# Substitutions in a minibinder against archaeal IF-2 subunit beta

The target is archaeal translation initiation factor IF-2 subunit beta.

Target sequence: MSTSSDEYLKLLSRVEDVLAKGELKERITIPELRAFRIGMRTVIRNLGEIAKTLNRDPKHLALFFAKSLATSFAMREGALILKGVFQRSQLNGILQRYVESYVRCPVCKRLDTHIVKEEGFYFLLCDVCGAKSSVRKL

Starting binder: DLMAYKMLKYMYKQQRIKRKNARKDYKKDAKELKEILKNASKEDKKSIKEEIKSDKKYMKKIDKRHDYFKEALDILKEALKVREKILKNQ

Modelled complex:
């Protein structure tokens, strides 16, 4: 009995270690930004995939990038085309700010959230803990 | 317990689909980036080569995550077998 119980607990500990190593406890994993420069433009190839993963409007995310970089944009088949040359570290920082401002639940810190509109106001509603918080317009 | 195993199995199946789709996108994008690279300026070539490297690193991350899911699921399945043996012997 104690030997079998020890084996069970050791196996559970190993599962927890593997889950931690792989960062597997998060249900939502944000795709890496895939971007390159061509001419005087920066192309984020997977903007649409990122927006879909975050359950957000790709145009909302695109506009956040454009405003953050003080530039114009176009969208083409899930890609965001920004006027200007920007470094990947800049783009990653902007994405992280978007996540913290419009996606992450301020109570439970999960990314499983969506936006609801009520009488001209926007709210972040958490699908995990049910928290509802106000969200700034862009 | 059995509920944790079922949840992890579900997540593993979703990760398998993600890996399959990511591999398909990776192959398509690699061909496209290589074509763009042929006619790119010197400055643009550096950025495109960095993106090709980043795509490969991302795909390796997806593969590794898949492998961790399978490992966790296999160990949890073994744990459930041990638990079942304990319960039968009581």
């Amino acid at each position: 009995m104690s030997t079998s119980s020890d084996e069970y607990l050791k196996l559970l500990s190993r599962v927890e270690d593997v889950l931690a190593k792989g960062e597997l406890k998060e249900r939502i994993t944000i795709p890496e930004l895939r971007a390159f420069r061509i001419g005087m433009r920066t192309v984020i190839r997977n903007l649409g995939e990122i927006a879909k993963t975050l359950n957000r409007d790709p145009k909302h995310l695109a506009l956040f990038f454009a405003k953050s970089l003080a530039t114009s944009f176009a969208m083409r088949e899930g890609a965001l085309i920004l006027k200007g040359v920007f470094q990947r570290s800049q783009l990653n920082g902007i994405l992280q700010r978007y996540v913290e401002s419009y996606v992450r639940c301020p109570v439970c810190k999960r990314l499983d959230t969506h936006i609801v509109k009520e009488e001209g106001f926007y709210f972040l509603l958490c699908d995990v803990c049910g928290a509802k918080s106000s969200v700034r317009k862009l | 317990d059995l509920m944790a195993y079922k949840m992890l199995k579900y997540m593993y199946k979703q990760q398998r689909i993600k890996r399959k789709n990511a591999r398909k996108d990776y192959k398509k994008d690699a061909k496209e980036l290589k074509e763009i690279l042929k006619n790119a300026s010197k400055e643009d070539k550096k950025s495109i080569k960095e993106e090709i490297k980043s795509d490969k690193k991302y795909m390796k991350k997806i593969d590794k995550r898949h492998d961790y899911f399978k490992e966790a699921l296999d160990i949890l399945k073994e744990a459930l077998k041990v638990r079942e043996k304990i319960l039968k012997n009581q």

Every structure and effect described here comes from computer prediction of the complex, not from measurement.

## Arg65 to Phe, Phe69 to Tyr

Binder Arg65 hydrogen-bonds to target Thr29 and the backbone of Gly22 and Glu23. Like binder Phe69, it also rests on target Leu24. What happens with Phe at 65 and Tyr at 69?

Result: The predicted effect is negative. The mutant cannot be placed reliably on the target, perhaps because Phe cannot supply arginine's hydrogen bonds.

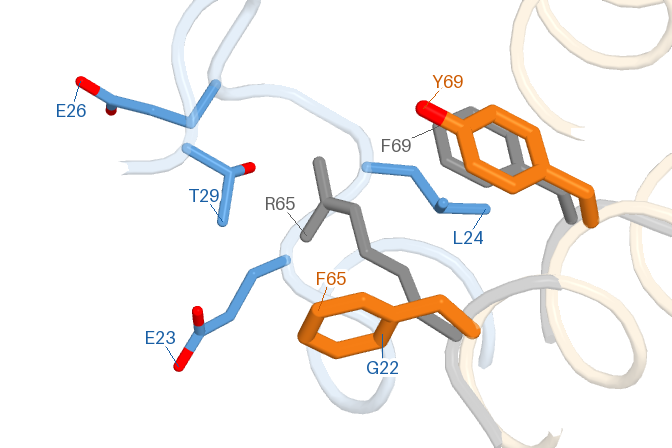
Arg65 to Phe and Phe69 to Tyr near target Gly22, Glu23, Leu24 and Thr29, with old side chains gray, new ones orange and target residues blue. These views use one predicted model apiece and draw its polar contacts as dashes; the text goes by what most predictions agree on, which may be fewer bonds.

## Met11 to Ser, Arg65 to Leu, Val82 to Gln

Binder Met11 grazes target Leu24, Arg65 bonds to the surrounding loop, and Val82 lies against target Ser4, Glu7 and Tyr8. How do Ser, Leu and Gln fare in their places?

Result: The mutant underperforms badly in silico, with no dependable binding arrangement. Lost hydrogen bonds at 65 and added polarity at 82 could both contribute.

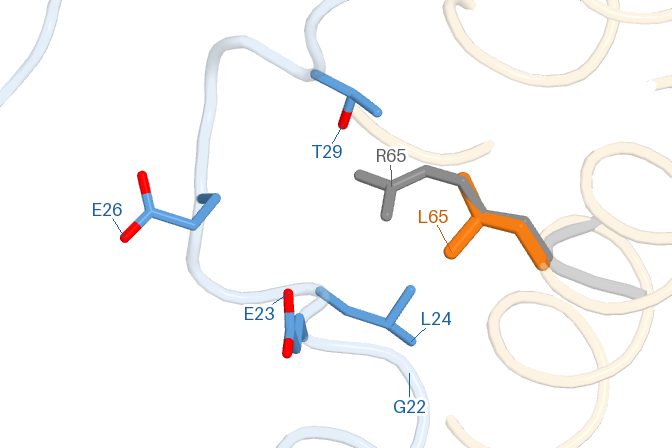
Arg65 to Leu beside target Gly22, Glu23, Leu24 and Thr29.

## Lys61 to Arg, Arg65 to Leu

Binder Lys61 forms a salt bridge with target Glu32, one helical turn from Arg65 and its hydrogen bonds. What does Arg61 paired with Leu65 do?

Result: The pair is expected to hurt, and the mutant's placement is uncertain. Position 61 keeps its charge, making Leu65 the likelier cause.

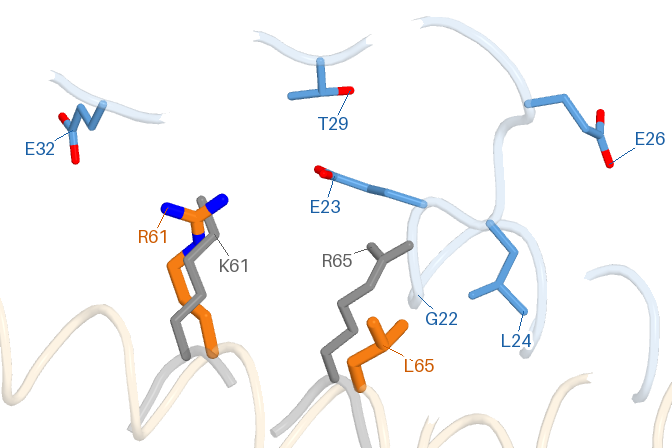
Lys61 to Arg and Arg65 to Leu near target Glu23, Leu24, Thr29 and Glu32.

## Asp44 to Asn

Binder Asp44 makes a salt bridge with target Arg37, touches Ile38 and hydrogen-bonds to the Gly39 backbone. What follows from switching to neutral Asn?

Result: The modelled interaction gets weaker. Asn keeps the Ile38 and Gly39 contacts but loses the salt bridge, suggesting that the charge itself matters.

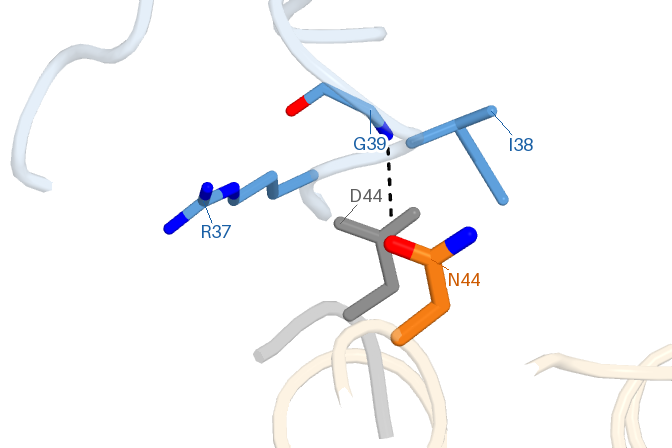
Asp44 to Asn with target Arg37, Ile38 and Gly39.

## Asp29 to Tyr

Binder Asp29, in the first helix, lies against target Arg45 and forms a salt bridge with it. How does an aromatic ring compare?

Result: The mutant outperforms the starting binder in silico and becomes the current lead. Tyr29 covers target Arg34, Phe36 and Arg45. Rings pack well against both phenylalanine and the flat ends of arginines, which probably outweighs the lost charge pair.

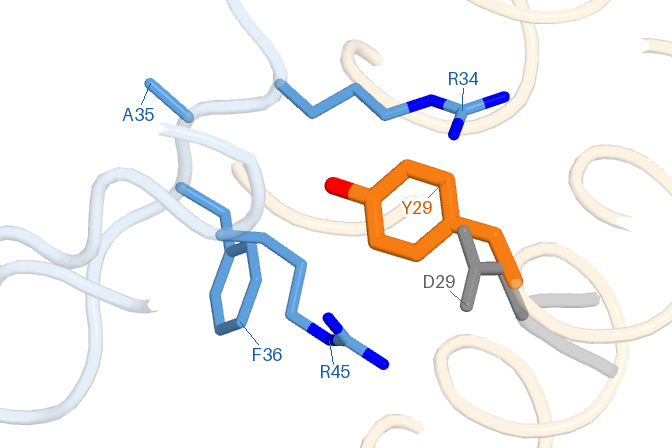
Asp29 to Tyr with target Arg34, Phe36 and Arg45.

## Ile75 to Ala

Binder Ile75 sits against Leu11, Arg14 and Val15 on the target's first helix. What does trimming it to Ala do?

Result: The predicted effect is about neutral, and the current lead keeps Ile75. Ala barely reaches those residues, but binder Ala72 and Val82 pick up target Leu19 and Leu11 respectively, which may compensate.

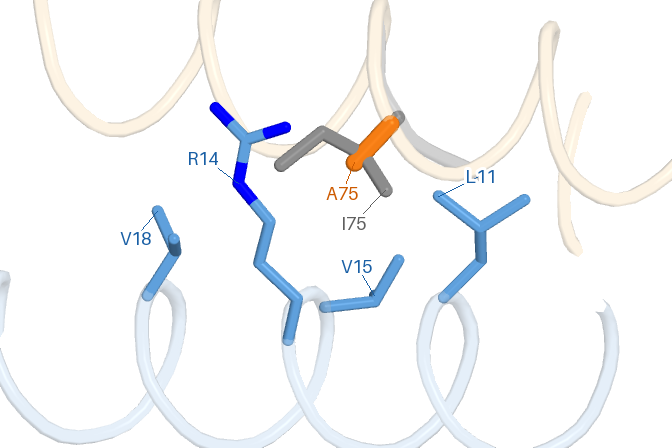
Ile75 to Ala facing target Leu11, Arg14 and Val15.

## Arg65 to Val, Tyr68 to Pro, Ile86 to Leu

Binder Arg65 now bonds to target Glu23, Glu26 and Thr29. Tyr68 covers target Val18, Lys21, Gly22 and Leu24, while Ile86 meets Ser4. What comes of substituting Val, Pro and Leu?

Result: The modelled interaction gets much weaker. Val65 has no stable partner, Pro68 touches target Gly22 and Glu26, and Leu86 stays on Ser4. Besides the lost hydrogen bonds, proline may distort the binder's second helix.

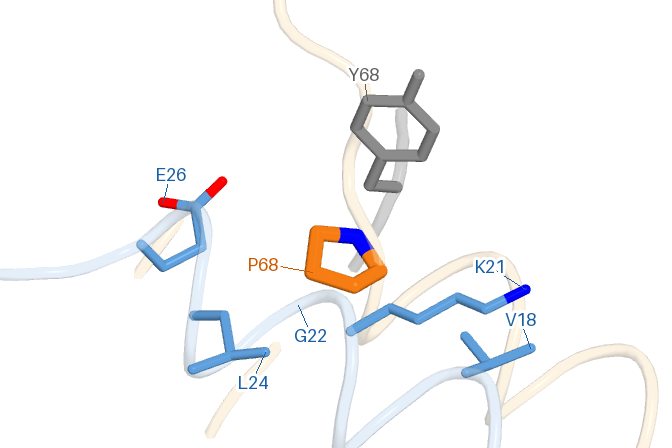
Tyr68 to Pro near target Val18, Lys21, Gly22, Leu24 and Glu26.

## Met11 to Gln, Glu32 to Arg, Glu71 to Val

Binder Met11 brushes target Leu24, binder Glu32 pairs with target Arg45, and binder Glu71 touches target Val18. How does a mutant carrying Gln11, Arg32 and Val71 behave?

Result: It underperforms the current lead in silico. Gln11 makes no lasting contact, and Val71 still touches target Val18. Arg32 switches to target Glu77, while Tyr29 loses target Arg34 and Ile36 loses Phe36. The charge reversal may unsettle this patch, though it is not tested alone.

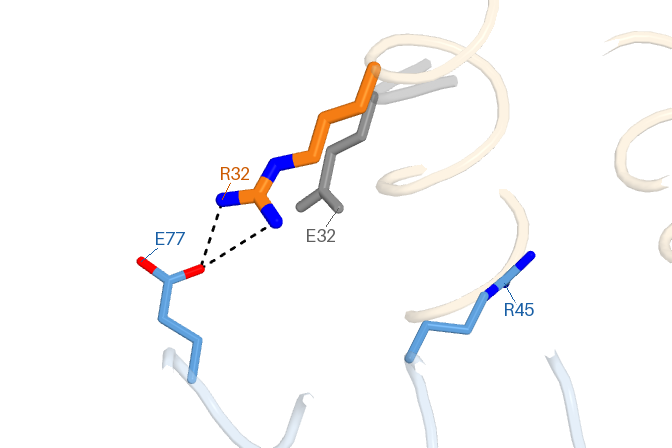
Glu32 to Arg with target Arg45 and Glu77.

## Glu43 to Lys, Arg65 to Lys, Tyr68 to Ile

Binder Glu43 leans on target Arg37, while Arg65 and Tyr68 engage the target loop around Leu24. What is the effect of two lysines and an isoleucine here?

Result: The predicted effect is strongly negative. Lys43 still touches target Arg37, Lys65 bonds only to the Glu23 backbone, and Ile68 reaches just Val18 and Gly22. Positive charge alone apparently cannot reproduce arginine's network, although all three substitutions may share the cost.

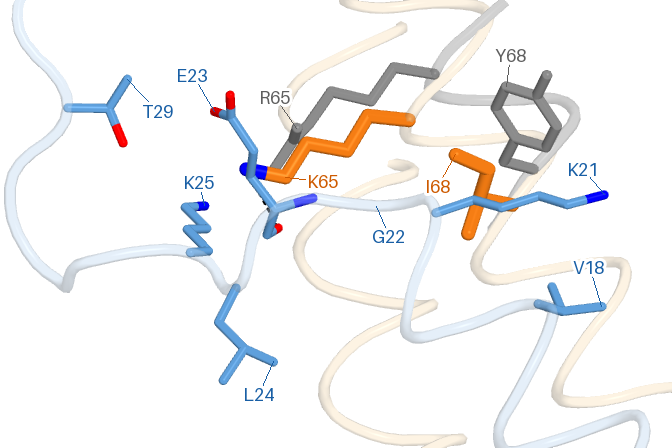
Arg65 to Lys and Tyr68 to Ile near target Val18, Gly22, Glu23, Leu24 and Thr29.

## Ser47 to Ala

Binder Ser47 nestles against target Arg37 and hydrogen-bonds to its backbone. What happens without the hydroxyl?

Result: This substitution is expected to hurt greatly. Ala47 only skims target Phe36 and Arg37, and binder Asp44 and Ile48 lose packing against the same strand. The hydroxyl probably pins the binder's helix to that strand.

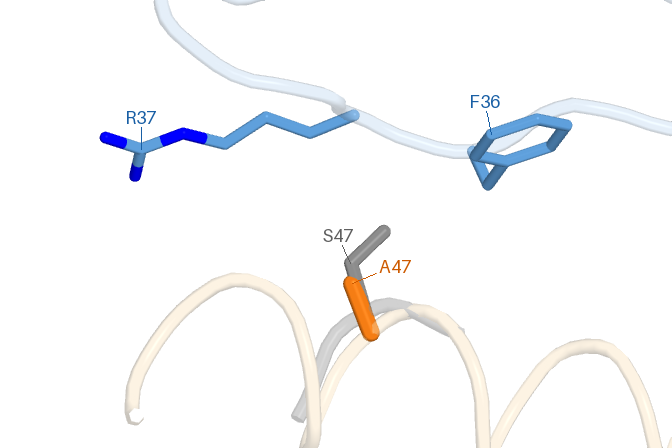
Ser47 to Ala beside target Phe36 and Arg37.

## Ile36 to Val

Binder Ile36 rests on target Phe36. How does Val, one carbon smaller, compare?

Result: The modelled interaction weakens. Val36 leaves the ring and only brushes target Ile38, so isoleucine's extra reach seems useful.

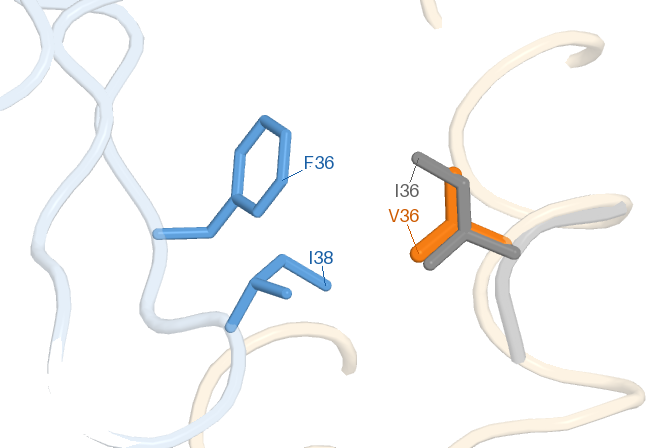
Ile36 to Val near target Phe36 and Ile38.

## Asp1 to His, Leu8 to Met, Glu43 to Arg

Binder Asp1 and Leu8 lightly touch target Tyr8 and Leu19 respectively, and Glu43 contacts target Arg37. What do His, Met and Arg bring?

Result: The predicted effect is negative. His1 gains a hydrogen bond to target Tyr8, and Met8 remains marginal. Arg43 puts a positive charge beside target Arg37, so repulsion is a plausible cause.

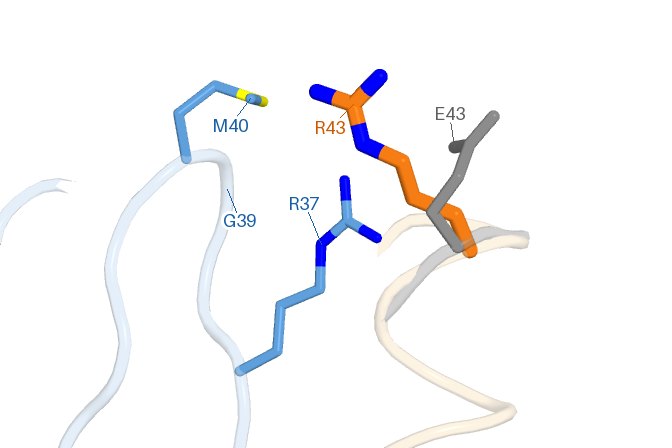
Glu43 to Arg near target Arg37, Gly39 and Met40.

## Tyr5 to Lys, Tyr29 to Asp

Binder Tyr5 has no regular target partner, whereas Tyr29 spans target Arg34, Phe36 and Arg45. What happens with Lys at 5 and Asp back at 29?

Result: In silico, the mutant underperforms by a wide margin. Lys5 is also off the interface. Asp29 forms salt bridges with both arginines, but binder residues 29 and 36 lose target Phe36. This again suggests that aromatic packing beats charge pairing here, though Lys5 may contribute.

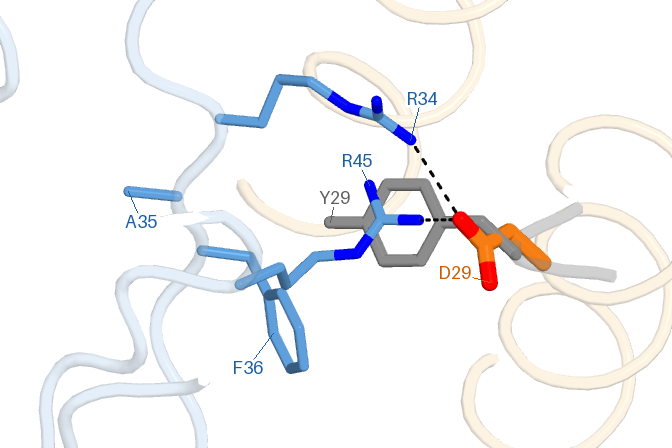
Tyr29 to Asp with target Arg34, Phe36 and Arg45.

## His66 to Phe, Ala79 to Ile

Binder His66 makes no consistent target contact, and Ala79 faces target Tyr8 and Leu11. How do the larger Phe and Ile fare?

Result: The modelled interaction gets stronger, and both substitutions enter the current lead. Phe66 stays off the target, while Ile79 adds target Leu12 to its contacts. Fuller hydrophobic packing is a likely reason, but an indirect effect of Phe66 remains possible.

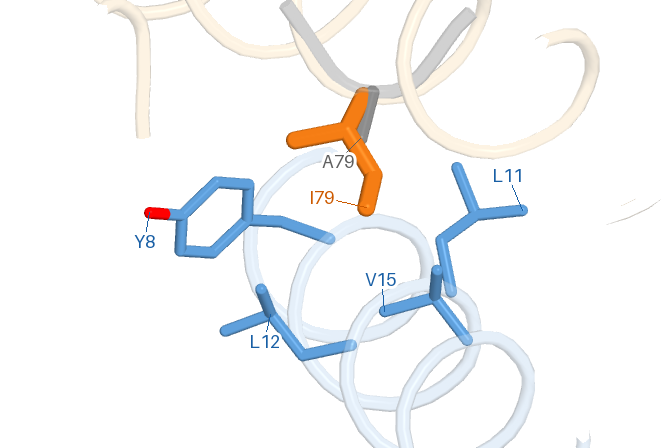
Ala79 to Ile facing target Tyr8, Leu11 and Leu12.

## Lys28 to Phe, Tyr58 to Phe

In the current lead, binder Lys28 has no steady partner, and Tyr58 lies on target Pro31 and Glu32. What does Phe at both positions do?

Result: The pair is expected to hurt considerably. Phe28 finds no partner either, and Phe58 shifts to target Arg34, which binder Tyr29 no longer touches. The missing hydroxyl may matter, but the two substitutions cannot be separated.

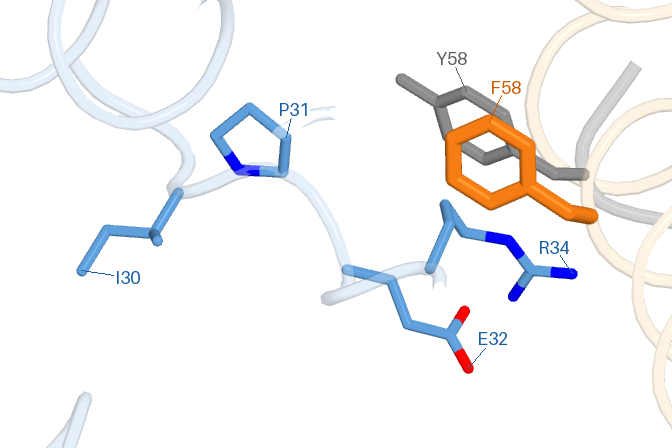
Tyr58 to Phe near target Pro31, Glu32 and Arg34.

## Met11 to Ala, Tyr29 to Trp, Arg65 to Tyr

Binder Met11 grazes target Leu24, Tyr29 covers target Phe36 and its neighboring arginines, and Arg65 bonds to the Gly22 and Glu23 backbone. How do Ala, Trp and Tyr compare?

Result: The predicted effect is large and negative. Ala11 has no stable contact, Trp29 keeps target Phe36 and Arg45 but loses Arg34, and Tyr65 merely touches Gly22. Lost hydrogen bonds at 65 may again be responsible, leaving Trp29's own effect unclear.

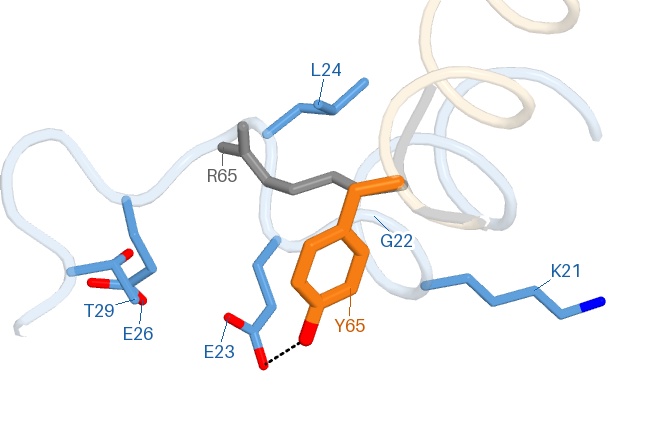
Arg65 to Tyr near target Gly22, Glu23 and Leu24.

## Tyr5 to Arg, Glu50 to Gln, Ser54 to Asn

Binder Tyr5 and Glu50 lack steady target contacts, and Ser54 just reaches target Arg88. What follows from substituting Arg, Gln and Asn?

Result: The mutant outperforms the current lead in silico and replaces it. The new residues' contacts are essentially unchanged and do not explain the gain. The effect may be indirect: binder Tyr58 gains a hydrogen bond to the target Glu32 backbone, and Arg65 gains one to target Thr29.

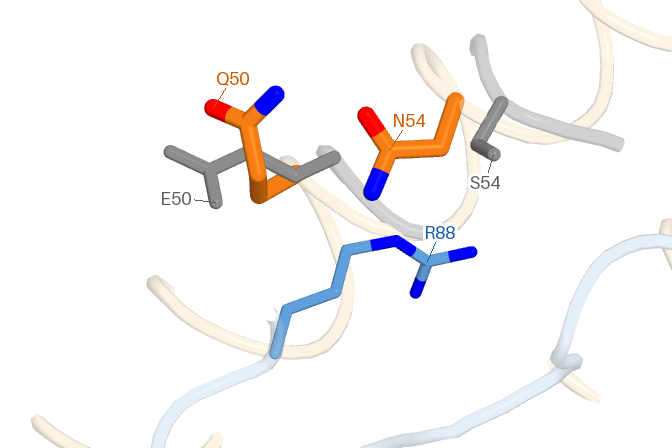
Glu50 to Gln and Ser54 to Asn with target Arg88.

## The best design

This last mutant is the best overall, with a confidently modelled interface, and it far outperforms the starting binder in silico. It carries Tyr5 to Arg, Asp29 to Tyr, Glu50 to Gln, Ser54 to Asn, His66 to Phe and Ala79 to Ile.

Final binder: DLMARKMLKYMYKQQRIKRKNARKDYKKYAKELKEILKNASKEDKKSIKQEIKNDKKYMKKIDKRFDYFKEALDILKEILKVREKILKNQ

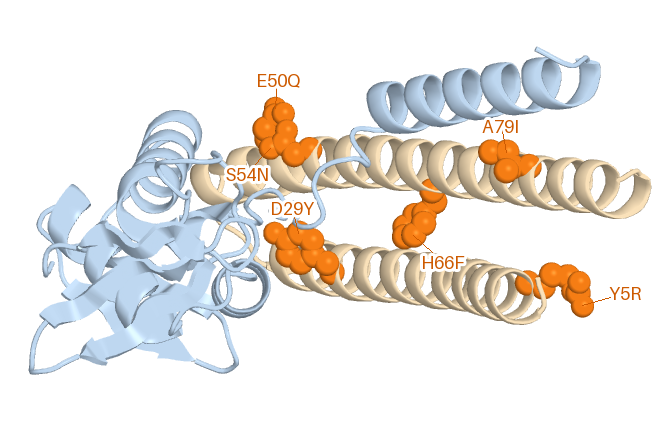
The final complex, with the target pale blue, the binder pale orange and side chains that differ from the start as orange spheres.

## What this target wants from a binder

The clearest evidence concerns the target strand around Phe36 and Arg37. Here the predictions favor a binder with an aromatic Tyr at 29, a long enough hydrophobic side chain at 36 (Ile), a negative charge at 44 (Asp) and a small hydrogen-bonding residue at 47 (Ser).

Along the target loops from Gly22 to Glu32, they favor binder Arg65 for its multiple hydrogen bonds, flanked by Tyr58 and Tyr68. Every mutant lacking Arg65 underperforms in silico, though each carries other substitutions too. On the target's first helix, hydrophobic bulk at binder position 79 appears helpful, while position 75 tolerates Ala.

The predictions argue against shrinking binder residue 36, neutralizing 44, removing the hydroxyl at 47 or returning to Asp at 29. Less certainly, they disfavor proline at 68 and positive charges at 32 or 43, where the binder faces target arginines.